The target is a peptidase C39 domain-containing protein from Runella, possibly a single domain of it.

Target sequence: MNFSDSEKNAYFAIKNTLKFSKVKVDDNTLKKILINHPEFPTLACFKDVFNAFNVDILPTKININTISKLGLPLIAHIEDFDGGFFIVITKINNGIVTYYINKECIRESFYDFLKKWHGIVCIIFTNEELRNNNFFIKIIIQTVVKLKNNLFF

Starting minibinder: MPTDIEKFIDELEIVKYLVKNMDDSDPEEIRRYLREIEKAFDRMERYVERLEDSKDEKIKENVEIMRIFLQPLKLFLRRKRRRLRR

All structures and binding outcomes here are computer predictions, not measurements.

The first design carries I65L, in binder helix 3, and predicted affinity is essentially unchanged. The model cannot place the binder reliably with either isoleucine or leucine, so the starting sequence remains the reference, the best design so far.

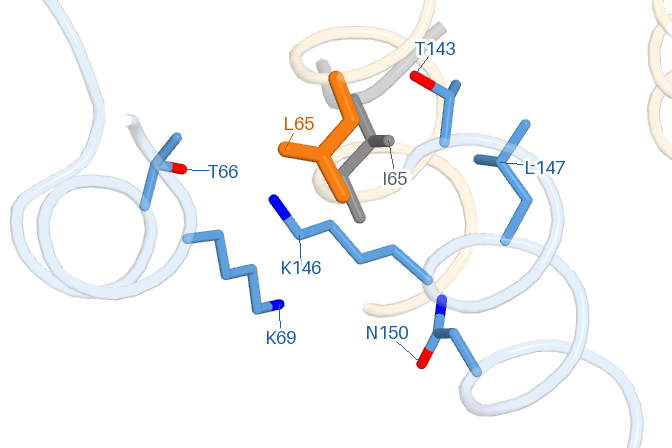
I65L near target T66, K69, T143, K146, L147 and N150, with the old side chain gray, the new one orange and target residues blue. Throughout, dashed lines are the polar contacts of just the one model drawn; the text counts only contacts that most of the models share.

E61D shortens an acidic side chain in helix 3 and leaves predicted affinity about level. The aspartate only grazes target N150, and the mutation is not kept.

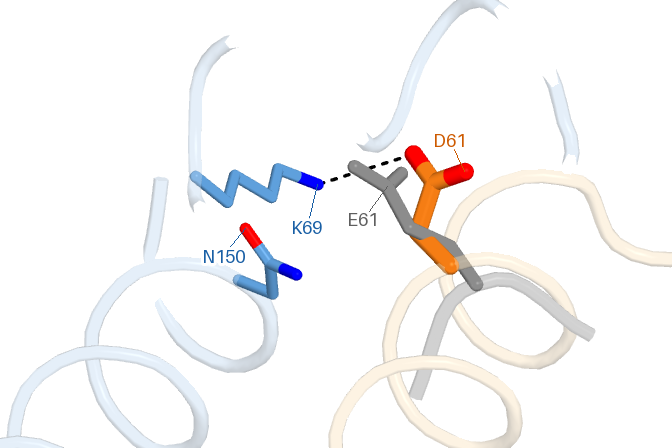
E61D with target K69 and N150.

With E61Y and K80Y, both in helix 3, the binder is about as likely to bind as the reference, by the model. Replacing these charged residues with aromatic rings still gives no dependable binding mode.

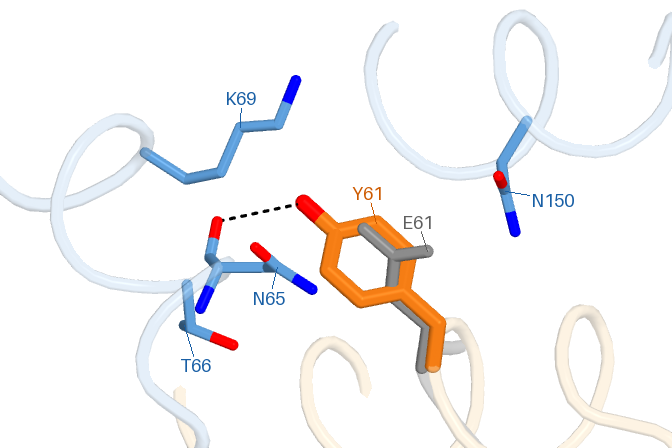
E61Y with target N65, T66, K69 and N150.

R83E reverses a charge near the end of helix 3, and predicted affinity increases greatly. The binder now settles against the target, although E83 makes no consistent contact in this structure. Relief of repulsion from nearby target R131 is a plausible cause. This design becomes the reference.

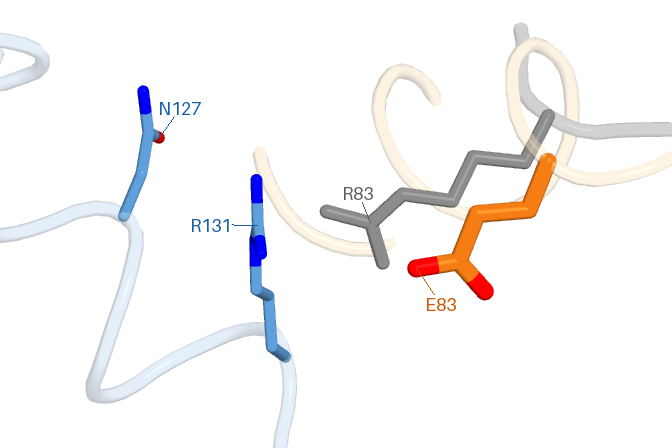
R83E with target N127 and R131.

N62T, in helix 3, makes no appreciable difference to predicted affinity. The asparagine packs against target L147 and N150 and hydrogen bonds to N150. Threonine retains only the hydrogen bond, suggesting that the packing here is dispensable. The reference keeps N62.

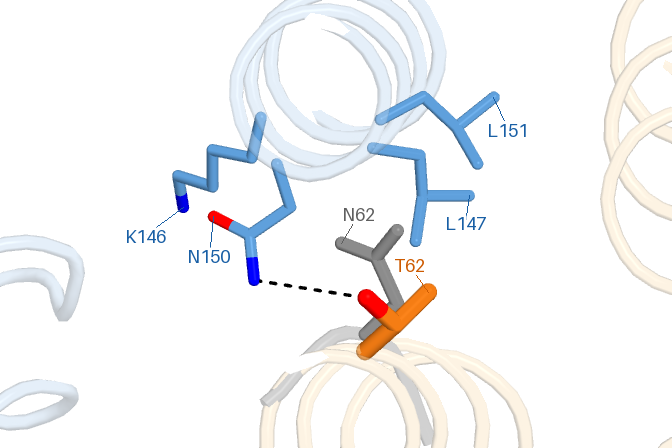
N62T with target K146, L147, N150 and L151.

When E61D is combined with F76Y in helix 3, predicted affinity decreases. Binder E61 has a hydrogen bond to target N65 and a salt bridge to target K69, and the shorter aspartate loses both, just brushing target N150. Y76 keeps the phenylalanine's contact with target F136 and adds a hydrogen bond to target N133. The lost salt bridge may be the cost, but the two effects cannot be separated.

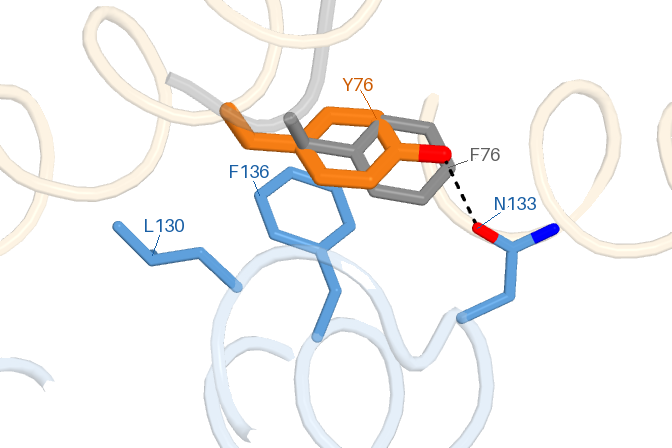
F76Y with target L130, N133 and F136.

V15L in helix 1 and R78E in helix 3 together leave the model's estimate of binding much the same. Binder V15 rests against target I140, which the leucine hardly reaches, and neither residue at position 78 holds a lasting contact. Neither mutation is carried forward from this design.

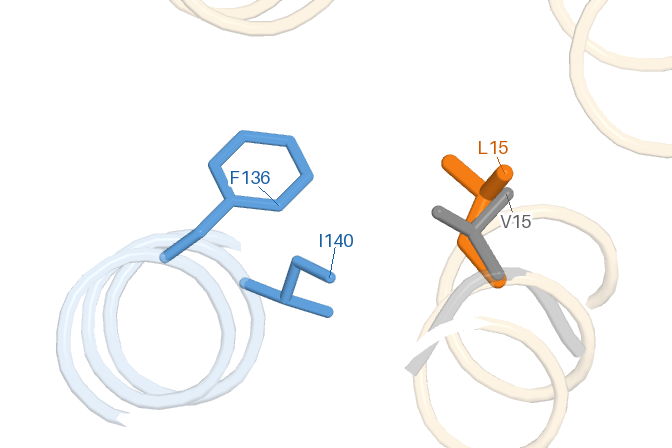
V15L with target F136 and I140.

Predicted affinity holds steady with L12M, in helix 1. Methionine covers the same target residues as leucine, I140, T143 and V144, so this largely nonpolar patch seems to accept either hydrophobic side chain. L12 stays.

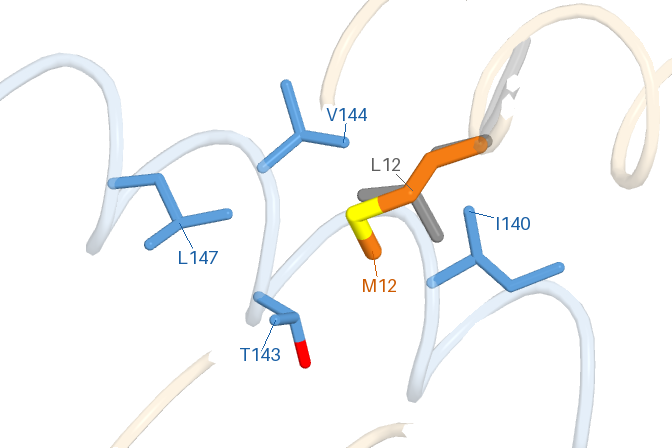
L12M with target I140, T143, V144 and L147.

I9A in helix 1 and L75R in helix 3 make the binder far less likely to bind, by the model. Binder I9 packs against target L147 and K148, and binder L75 against target D56, F125 and L130. After the mutations, the binder has no reliable placement. Alanine probably leaves a gap, while arginine brings charge to a mostly hydrophobic site, and either could be responsible.

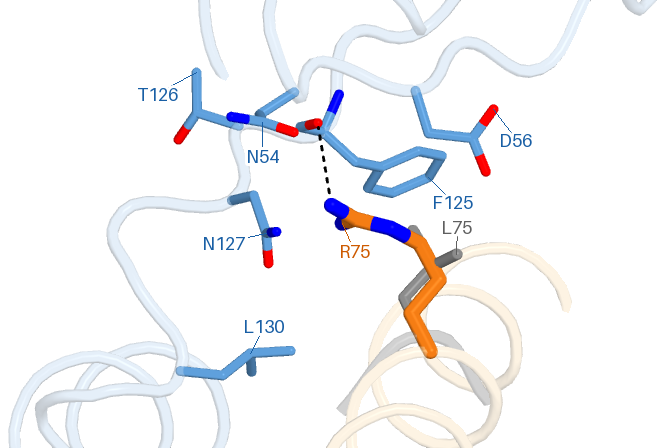
L75R with target N54, D56, F125, T126, N127 and L130.

Predicted affinity increases with R79F, in helix 3. The arginine lies against target R131, putting like charges close together. Phenylalanine packs against target N127, L130 and R131, and binder I68 and Q71 also gain contacts, though some others are lost. Trading repulsion for broader nonpolar packing likely explains the gain. The new reference carries R83E and R79F.

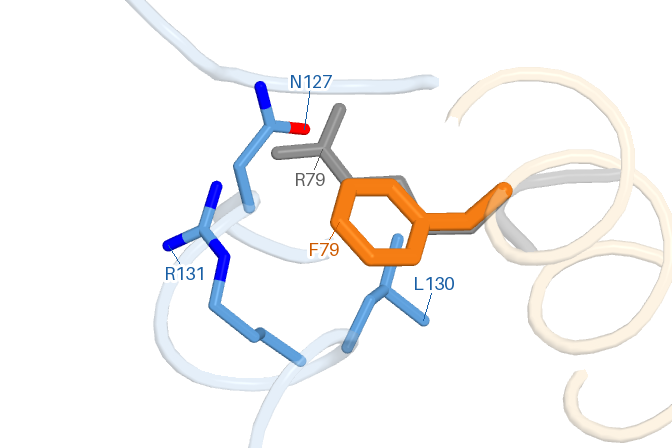
R79F with target N127, L130 and R131, the old binder overlaid on the new pose.

K16W puts a bulky ring in helix 1, and predicted affinity decreases. The lysine lies along target I137 and I140, and tryptophan reaches target I141 as well. However, binder I68 loses target T66 and K69, and binder Q71 loses target I123. Despite some new contacts, the ring may shift helix 3 into a poorer fit.

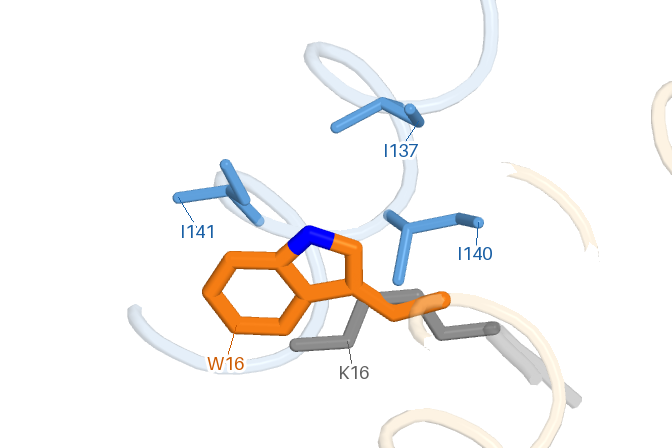
K16W with target I137, I140 and I141.

E64K, a charge reversal in helix 3, lowers predicted affinity. The glutamate packs against target N63 and hydrogen bonds to target T66, whereas lysine finds no stable partner. Binder I68 also loses target L70, and binder K74 loses target L58, so the hydrogen bond may help seat this stretch of helix.

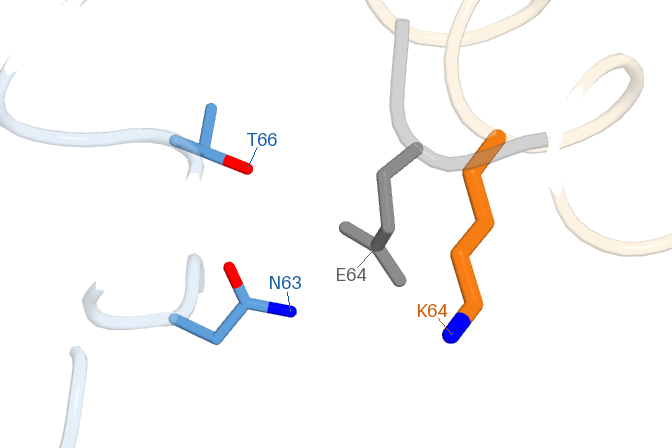
E64K with target N63 and T66.

The design with V19Y in helix 1 and E83K in helix 3 shows a large decrease in predicted affinity. Binder V19 fits against target N133, F136 and I137. Tyrosine still packs on the latter two and hydrogen bonds to N133, while binder D23 loses its bond to that residue. In the reference, binder E83 forms a salt bridge with target R131, which lysine cannot make. That loss is a likely contributor, though the larger ring may also matter.

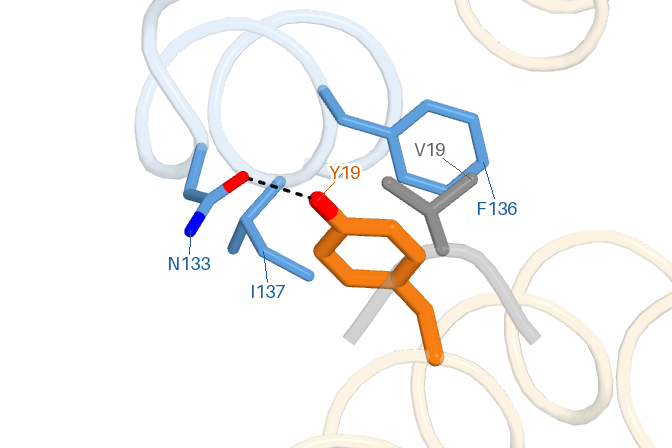
V19Y with target N133, F136 and I137.

E83R alone restores the starting residue, and the binder is less likely to bind, by the model. The salt bridge to target R131 gives way to two positive charges side by side, and binder F69 loses contact with target F136 and I139. Together with R83E and E83K, this points to a preference for negative charge at position 83.

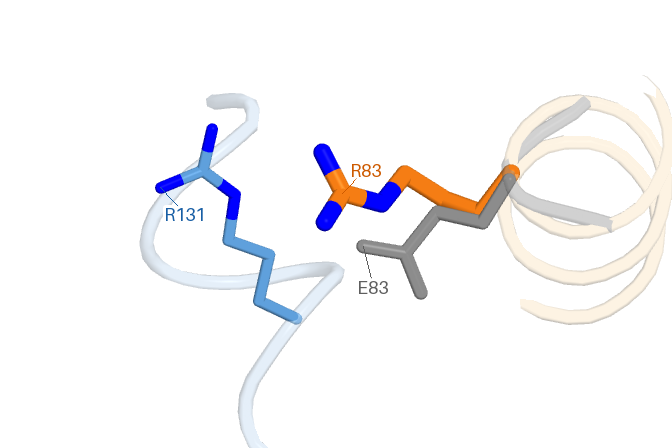
E83R with target R131, the old binder overlaid on the new pose.

With I68D in helix 3, predicted affinity falls. The isoleucine packs against target T66, K69 and L70, but aspartate makes no sustained contact, even with that lysine nearby. Binder Q71 and K74 lose packing too. The site appears to favor nonpolar surface over an opposite charge.

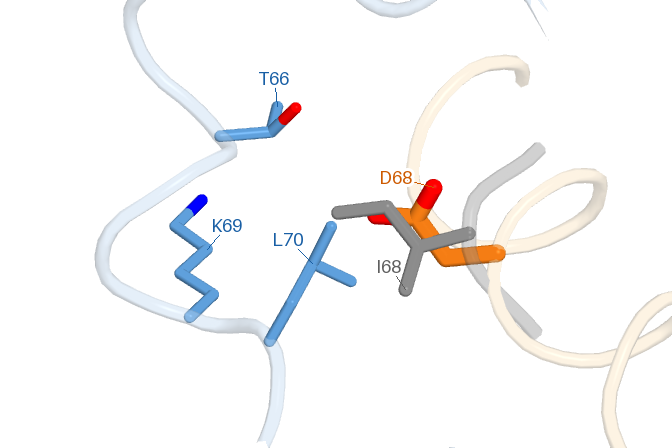
I68D with target T66, K69 and L70.

I30S, in helix 2, increases predicted affinity. Neither side chain has a steady contact with the target. Elsewhere, target N133 exchanges a hydrogen bond with binder D23 for a backbone hydrogen bond with binder V19. The contacts offer no clear explanation, and the effect is presumably indirect. S30 joins the reference.

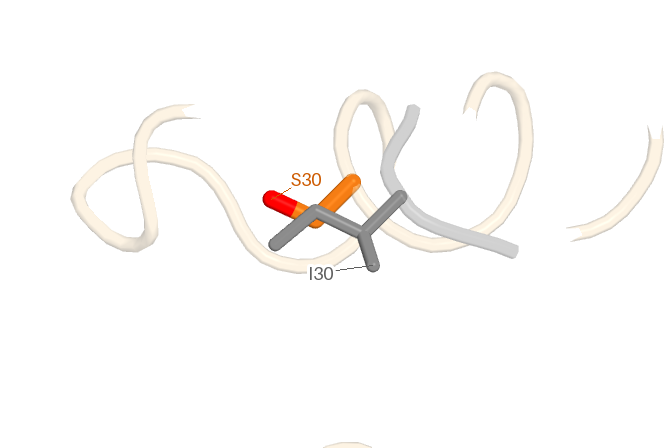
I30S, with no target residue close enough to draw.

V15L and M22L, both in helix 1, make the binder more likely to bind, by the model. Binder V15 only skims target F136 and I140, while leucine packs properly against I140. Position 22 just grazes target N133 with either side chain. Binder K16 moves from target I140 to I141, and binder I65 gains target K69. Closer hydrophobic packing may help, but V15L brought no gain alongside R78E in an earlier reference, so neither mutation can take sole credit. Both are kept.

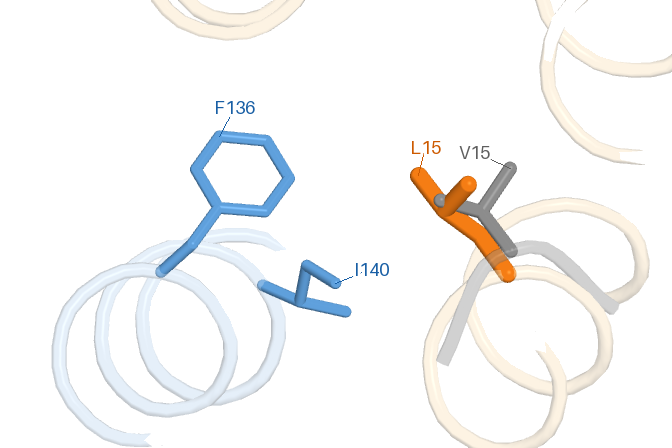
V15L with target F136 and I140.

This is the best design overall. It carries V15L, M22L, I30S, R79F and R83E, and has a confidently modelled interface and far higher predicted affinity than the start.

Final minibinder: MPTDIEKFIDELEILKYLVKNLDDSDPEESRRYLREIEKAFDRMERYVERLEDSKDEKIKENVEIMRIFLQPLKLFLRFKRRELRR

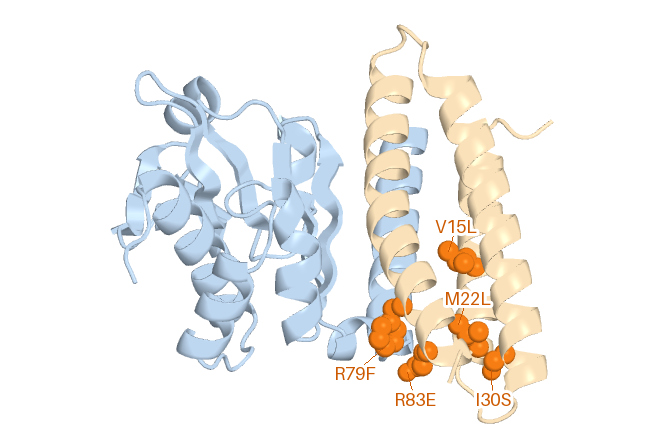
The final complex, with the target pale blue, the binder pale orange and side chains that differ from the start as orange spheres.

The predictions favor a binder that lays hydrophobic side chains from helices 1 and 3 along the target's helical surface from F136 to L151. Binder I9, L12, L15, V19, I65, F69 and F76 supply much of this packing. Farther along the target, binder L75 covers the strand residues around L58 and F125, and binder I68 meets target L70. Position 12 accepts leucine or methionine, while several other positions are supported only by their modelled contacts.

Around target R131, the model prefers a nonpolar ring at binder position 79 and an acid at 83. It also favors keeping binder E64 beside target N63 and T66, and a small polar residue at 30, away from the interface.

The predictions argue against positive charge at binder positions 64, 79 and 83, aspartate at 68 and tryptophan at 16. I9A with L75R, E61D with F76Y, and V19Y with E83K are disfavored as pairs, with each mutation's share unresolved.